The target is 28S ribosomal protein S11 from Schistocephalus solidus.

Target sequence: MNAVYGTQAFHELPIVHIYATRNNTKISLTDCNGRCLCGTTCGVEGFRNARKQTTVAAQTVGISIGLKAQKLGISTVRVKLRGLGLNRSTLSGMVLSGLKIVSLTDDTPINYGMGRRPKKTPRK

Starting minibinder: HLMEHLHMQKMIYEWLKERLGNVEPYFDDENYYILIRASNEKDVIEMHLPNSKEEYELMKKWLQQQ

Modelled complex:
Amino acid sequence: MNAVYGTQAFHELPIVHIYATRNNTKISLTDCNGRCLCGTTCGVEGFRNARKQTTVAAQTVGISIGLKAQKLGISTVRVKLRGLGLNRSTLSGMVLSGLKIVSLTDDTPINYGMGRRPKKTPRK
Amino acid sequence: HLMEHLHMQKMIYEWLKERLGNVEPYFDDENYYILIRASNEKDVIEMHLPNSKEEYELMKKWLQQQ
């Protein structure tokens, strides 16, 4: 069965990209082809230092992108997750803002957080 | 790292279950791919988990116990 969301097929839906690390949450909204429409981060939302690592910060980022999406006339999205951060809080924020989420894709690389880091002399 | 990734996936599964209630996993042993279809009377959310073989087997085992 081919799902239709308003006048858009599934593959035509905008995509919310959540880039969540232990230290920060970044989020962007793109069209179906990956062209950026808007975005925000914990820092843009006014959180600093350790406060970026909180569930409140992640949720606020989710609410903010949802409100930005609504201003662009976007109510239904696909979501792509990358990273091991506070993804649940961000998703909850998006739902609170009124976004309808139809899919979640885990794009986290297998070696995320470990295998990409170059070797360095220890600091301090 | 492996266990942290699985933990994140399990947390999202639990979020889907809390939100929608009905959660059905589908397994593709050939491609190490899991589709989780979460639904209620009004909404459907599909979760797509492309995993390594090790992550797939561990997550499949965990899901089959839920």

Every structure described here, and every gain, loss or lack of change, is estimated by computation rather than measured.

Step 1 makes L16Y+V44T in the binder. Helix residue L16 rests against target L104, while strand residue V44 grazes target I101 and V102. How do two added hydroxyls fare?

Prediction: A large loss against the starting design. Y16 still meets target L104, but binder I12 leaves target N87, R88 and L91. The bulkier tyrosine may displace the helix, though V44T could also contribute.

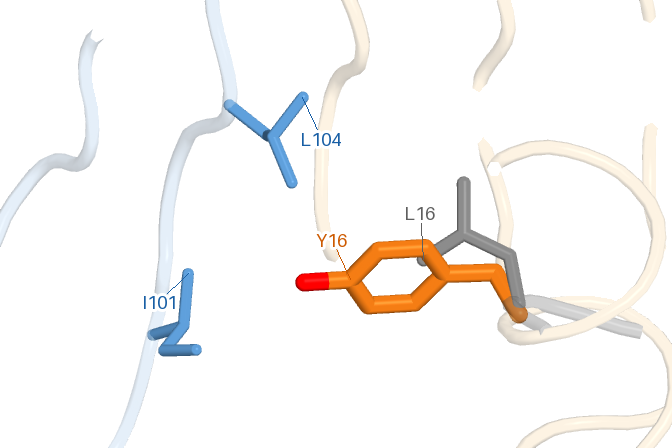
L16Y near target I101 and L104, with the old side chain gray, the new one orange and target residues blue. The close-ups each come from a single predicted structure, whose polar contacts are dashed; the discussion ignores those that don't recur across predictions.

Step 2 tries E14Y+L49N. On the helix, E14 brushes target R88; on the strand, L49 brushes target D106. Do such light contacts matter?

Prediction: The design ranks far worse. Y14 finds no steady partner, N49 stays at the edge of target D106, and binder I12 loses target R88 and L91. The effect may be indirect, and neither mutation can be singled out.

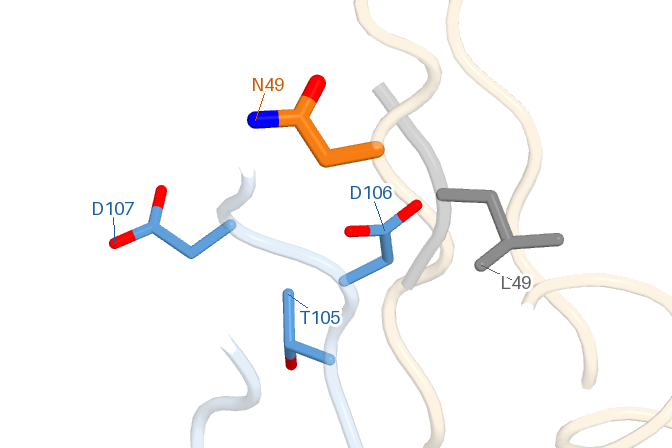
L49N beside target T105, D106 and D107.

Step 3 brings H5R+Q9Y to the helix. Both original residues hydrogen-bond to target D106, and H5 also lies against target L84 and T108. What do longer side chains do here?

Prediction: They give a loss. R5 forms a salt bridge with target D106 and Y9 hydrogen-bonds to it, but position 5 gives up target T108 and binder I12 loses target N87 and R88. Lost packing may outweigh the charge pair.

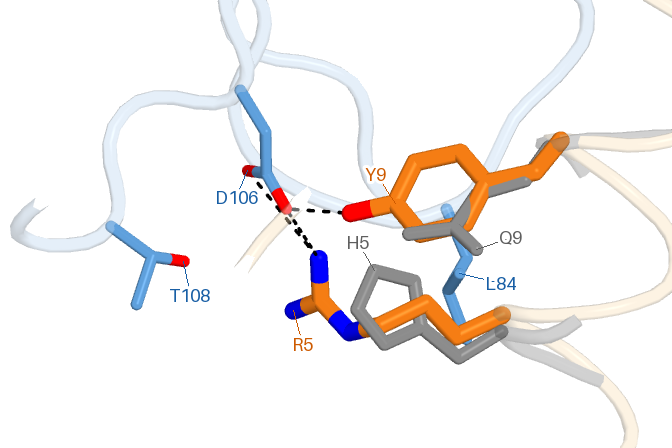
H5R+Q9Y with target L84, D106 and T108, the two models superimposed.

Step 4 is H48L. This strand histidine makes backbone hydrogen bonds with target L104 and D106 and leans on target T105. Can leucine stand in?

Prediction: The variant ranks worse. The backbone bonds survive, but packing on target T105 goes, as does that of binder I45 on target S103. Histidine's flat, polar ring probably suits this hydroxyl-bearing surface better.

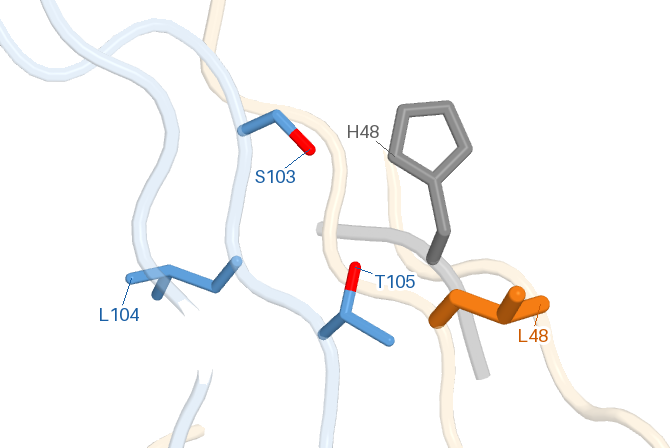
H48L opposite target S103, L104 and T105.

Step 5 combines E4V+H48Q, replacing a helix glutamate that pairs with target R22 and the histidine lying on target T105. What follows when position 48 stays polar?

Prediction: A loss results. Q48 hydrogen-bonds to target S103 and T105, and V4 reaches target L84. However, the salt bridges to target R22 and K100 disappear, which may cost more than the new contacts return. The two mutations' effects cannot be separated.

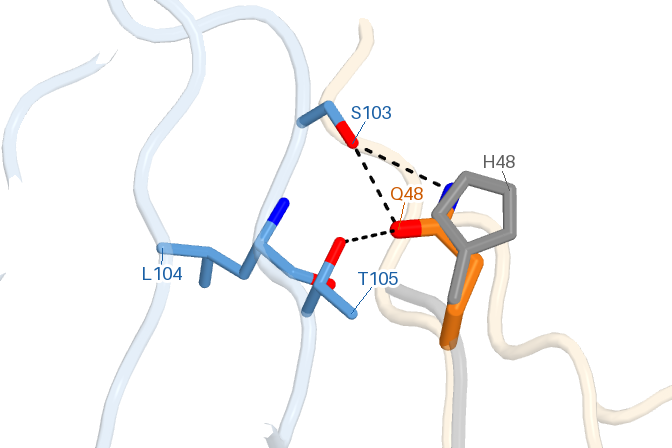
H48Q alongside target S103, L104 and T105.

Step 6 alters the strand with E46Q+L49G. The backbone of E46 pairs with target V102 and L104, and L49 skims target D106. How does the strand respond?

Prediction: The loss is large, and the binder shifts position. Q46 now lies on target F10 instead of pairing with the target strand, and G49 has no stable contact. Since glutamine can make the same backbone bonds as glutamate, the flexible glycine is the likelier cause, though it is not tested alone.

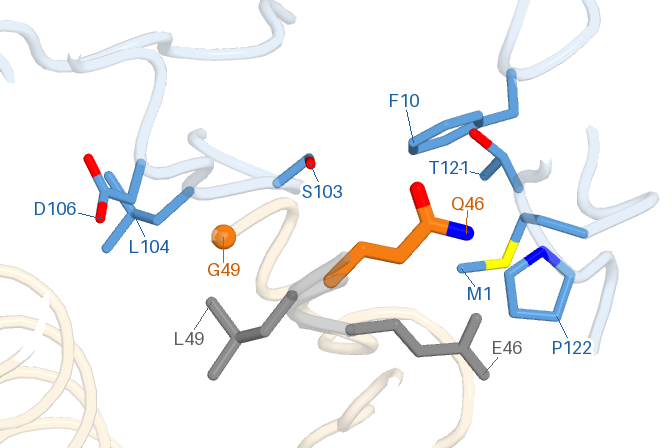
E46Q+L49G in superimposed models, with target residues including F10, L104 and D106.

Step 7 is M11E, at a helix position that only just reaches target R88. What does a negative charge do there?

Prediction: It brings a gain, and this design becomes the current lead. E11 still only grazes target R88, so the contacts do not explain the result. Attraction to the nearby arginine, or a more polar exposed surface, may help.

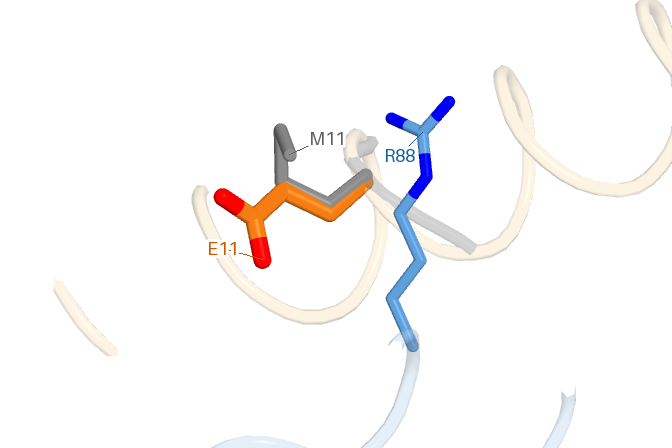
M11E next to target R88.

Step 8 adds L16F+E46P to the current lead. L16 sits on target L104, and E46 bonds through its backbone to target V102 and L104. How do two rings fit?

Prediction: The design ranks far worse, with no reliable placement on the target. Proline lacks the backbone NH used in strand pairing, a plausible cause. Phenylalanine may also crowd position 16.

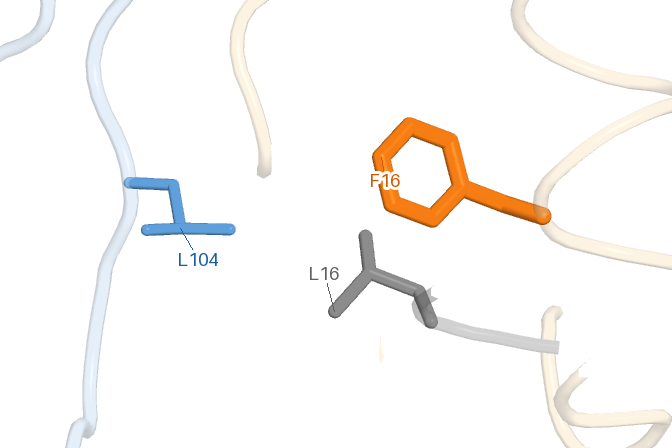
L16F near target L104, with the variant laid onto the earlier design's pose.

Step 9 tests W15F. The helix tryptophan covers target R88, L91 and V95 and hydrogen-bonds to target S92. Will another aromatic residue serve?

Prediction: A large loss follows. The binder moves, leaving F15 without a steady target contact. Phenylalanine is smaller and cannot donate a hydrogen bond, so tryptophan's breadth and ring NH may both matter.

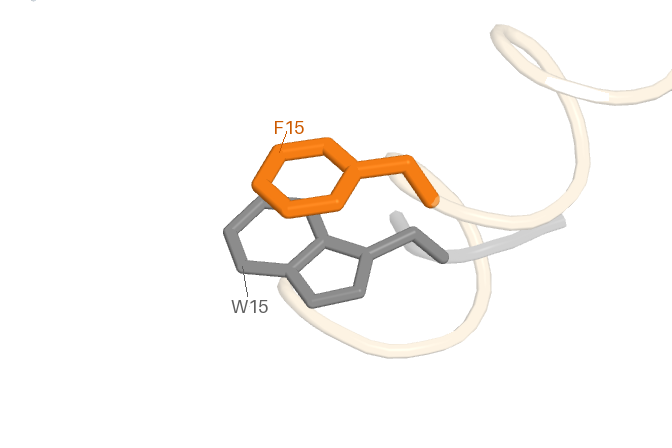
W15F in superimposed models, with no target residue close enough to draw.

Step 10 introduces L49E where, in the current lead, the strand leucine rests on target D106. What is the effect of an acid?

Prediction: It ranks worse. E49 makes no lasting contact, and binder H1 loses target M114. Repulsion from the target's aspartate is possible, but the losses with neutral replacements suggest that removing leucine may itself be costly.

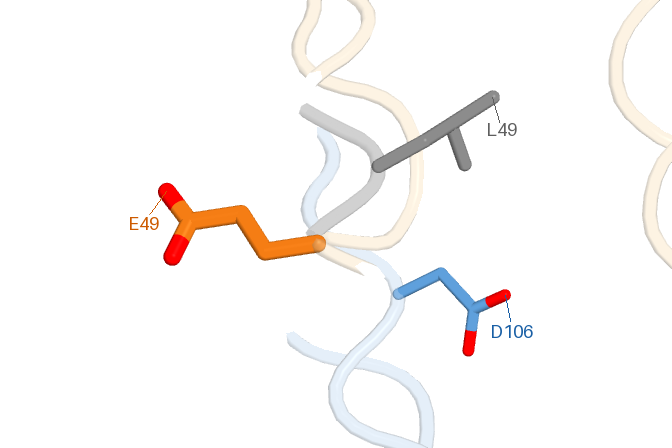
L49E near target D106.

Step 11 makes Q9R+R19Q on the helix. Q9 hydrogen-bonds to target D106, and R19 lies against target V95. What comes of relocating the positive charge?

Prediction: The pair yields a gain, and both mutations join the current lead. R9 forms a salt bridge with target D106, while Q19 keeps only a faint touch on target V95. The charge pair is an appealing explanation, but neither mutation is isolated.

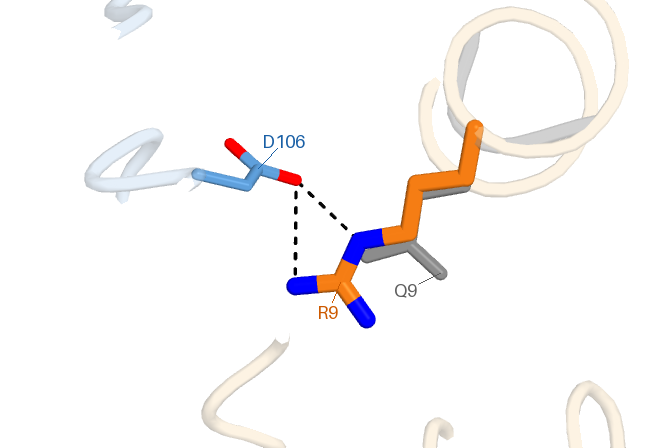
Q9R facing target D106.

Step 12 shortens two helix residues with E11D+W15S. E11 grazes target R88, while W15 spans target R88, L91, S92 and V95. How does the smaller pair compare?

Prediction: It ranks worse. D11 gains a salt bridge to target R88, but S15 retains only that arginine, and binder I12 loses target N87 and R88. The bridge probably cannot make up for the uncovered hydrophobic surface.

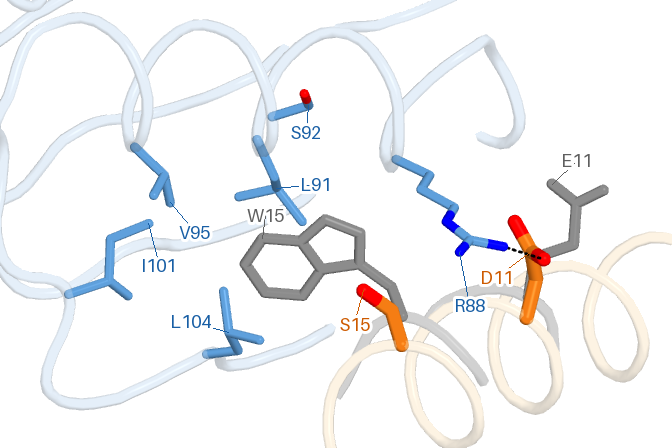
E11D+W15S with target residues including R88, L91, S92 and V95.

Step 13 tries L49H, replacing the strand leucine at the fringe of target D106. Does histidine suit this spot?

Prediction: The result is a loss. H49 has no steady partner, and binder I12 trades target R88 and L91 for L81. Every design replacing L49 has ranked worse, hinting that this leucine supports the binder's own shape.

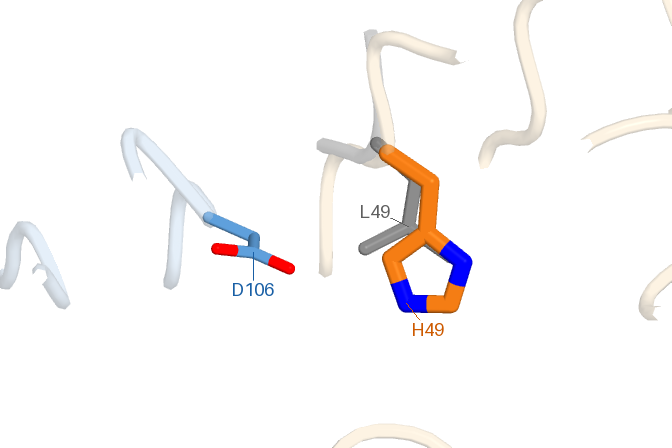
L49H beside target D106.

Step 14 applies E4R+E11S to the helix. In the current lead, E4 just brushes target L84 and E11 brushes target R88. What happens without these two acids?

Prediction: The ranking is about the same, and the current lead stays. R4 approaches the like-charged target R22, while S11 grazes target R88. Both positions seem peripheral, although opposing effects could cancel.

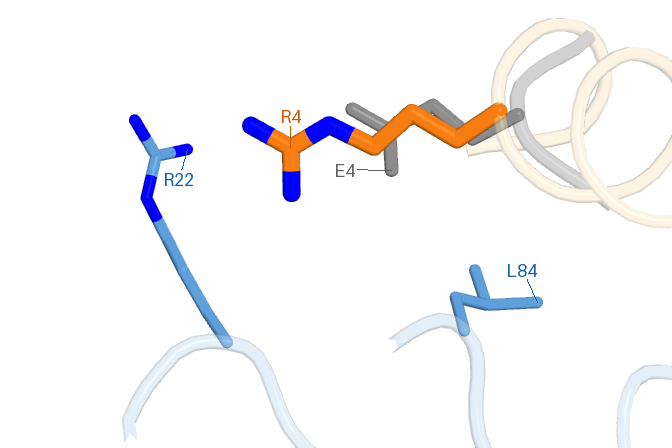
E4R near target R22 and L84.

Step 15 is E41M, in a binder loop position with no steady target contact. Does a hydrophobic side chain make a difference?

Prediction: Little changes, and the mutation is not kept. M41 finds no stable partner either, which probably explains the tie. The salt bridge between binder E4 and target R22 returns without evident benefit.

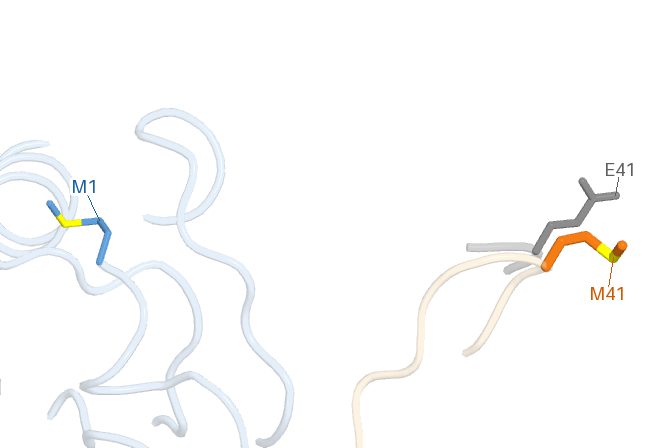
E41M with target M1.

Step 16 makes E55Q in the binder's second helix, where the glutamate lightly touches target I110. What does an amide do in its place?

Prediction: The design ranks better and becomes the current lead. Q55 settles against target I110, probably because a neutral side chain is easier to hold beside a hydrophobic one.

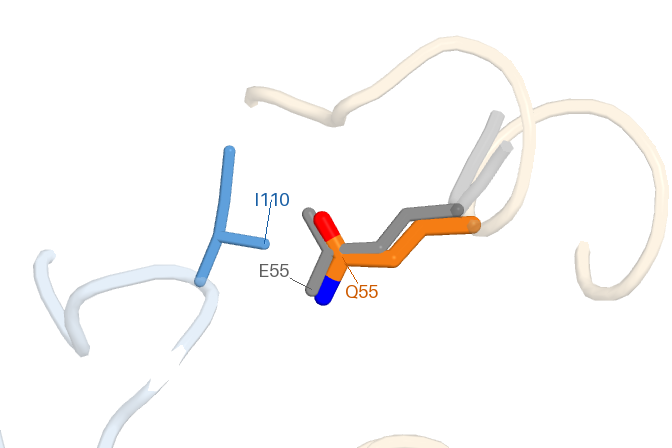
E55Q next to target I110.

Step 17 tests E14D, at a helix position on the margin of target R88. Does the acid's length count?

Prediction: There is no clear change, so E14 is retained. D14 brushes the same arginine, and so slight a contact probably places little demand on length.

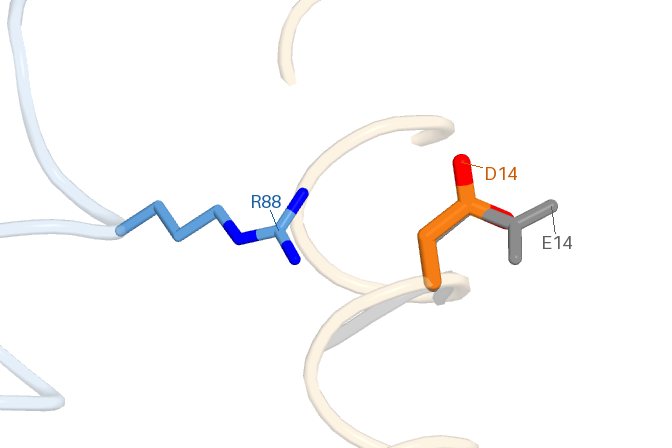
E14D near target R88.

Step 18 combines W15Y+Q55R. W15 covers target R88, L91 and V95 and bonds to S92, while Q55 rests on target I110. How do these replacements fare?

Prediction: Together they give a loss. Y15 meets target R88 and S92 but loses the hydrogen bond and the packing on target L91 and V95. R55 only skims the target loop around I110. Either mutation could be responsible, though the result fits the other tryptophan replacements.

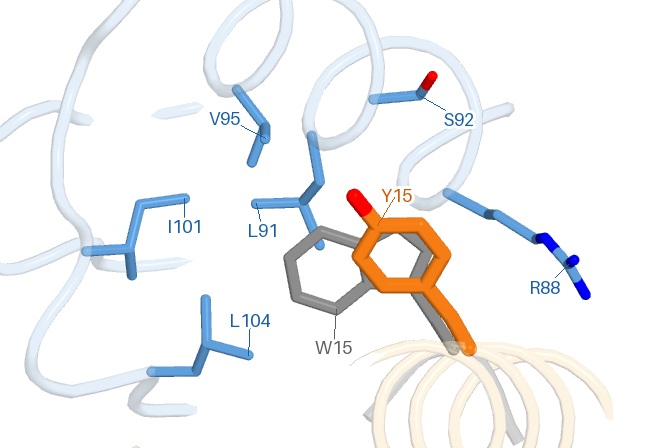
W15Y among target residues including R88, L91, S92 and V95.

The best design carries Q9R+M11E+R19Q+E55Q. It shows a large predicted gain over the start, and its interface is modelled with confidence.

Final sequence: HLMEHLHMRKEIYEWLKEQLGNVEPYFDDENYYILIRASNEKDVIEMHLPNSKEQYELMKKWLQQQ

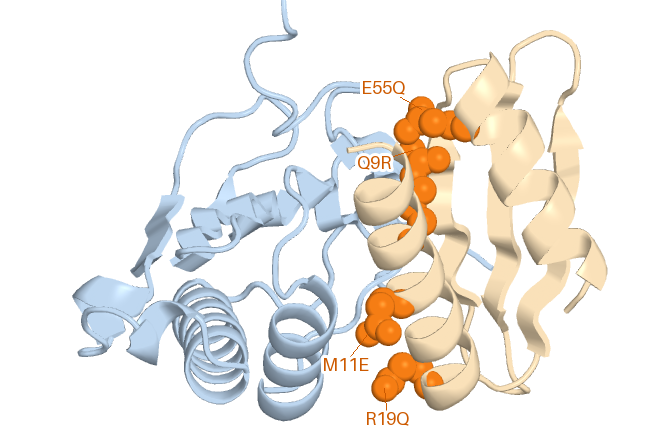
The final complex, with the target pale blue, the binder pale orange and the side chains that differ from the start as orange spheres.

For this target, the predictions favor a binder helix that covers a largely hydrophobic patch. Tryptophan at binder position 15 spans target R88, L91 and V95 and bonds to S92. Beside it, binder I12 packs on target N87, R88 and L91, L16 on target L104, and H5 and M8 on target L84. They also favor a binder strand that pairs with target V102, L104 and D106 through the backbone at positions 46 and 48. Hydrophobic I45 and M47 rest on target L104, histidine at 48 lies on target T105, and leucine is preferred at 49 despite its modest contact.

Around this core, the favored design matches charges: binder R9 with target D106, binder E18 with target R88, and binder D43 with target K100. It has a polar residue at position 11 and a neutral glutamine at 55, against target I110. The predictions argue against replacing binder W15, H48 or L49 and, less firmly because they were tried only in pairs, against aromatics at 16 and proline or glycine in the strand. An extra salt bridge does not appear to repay lost packing.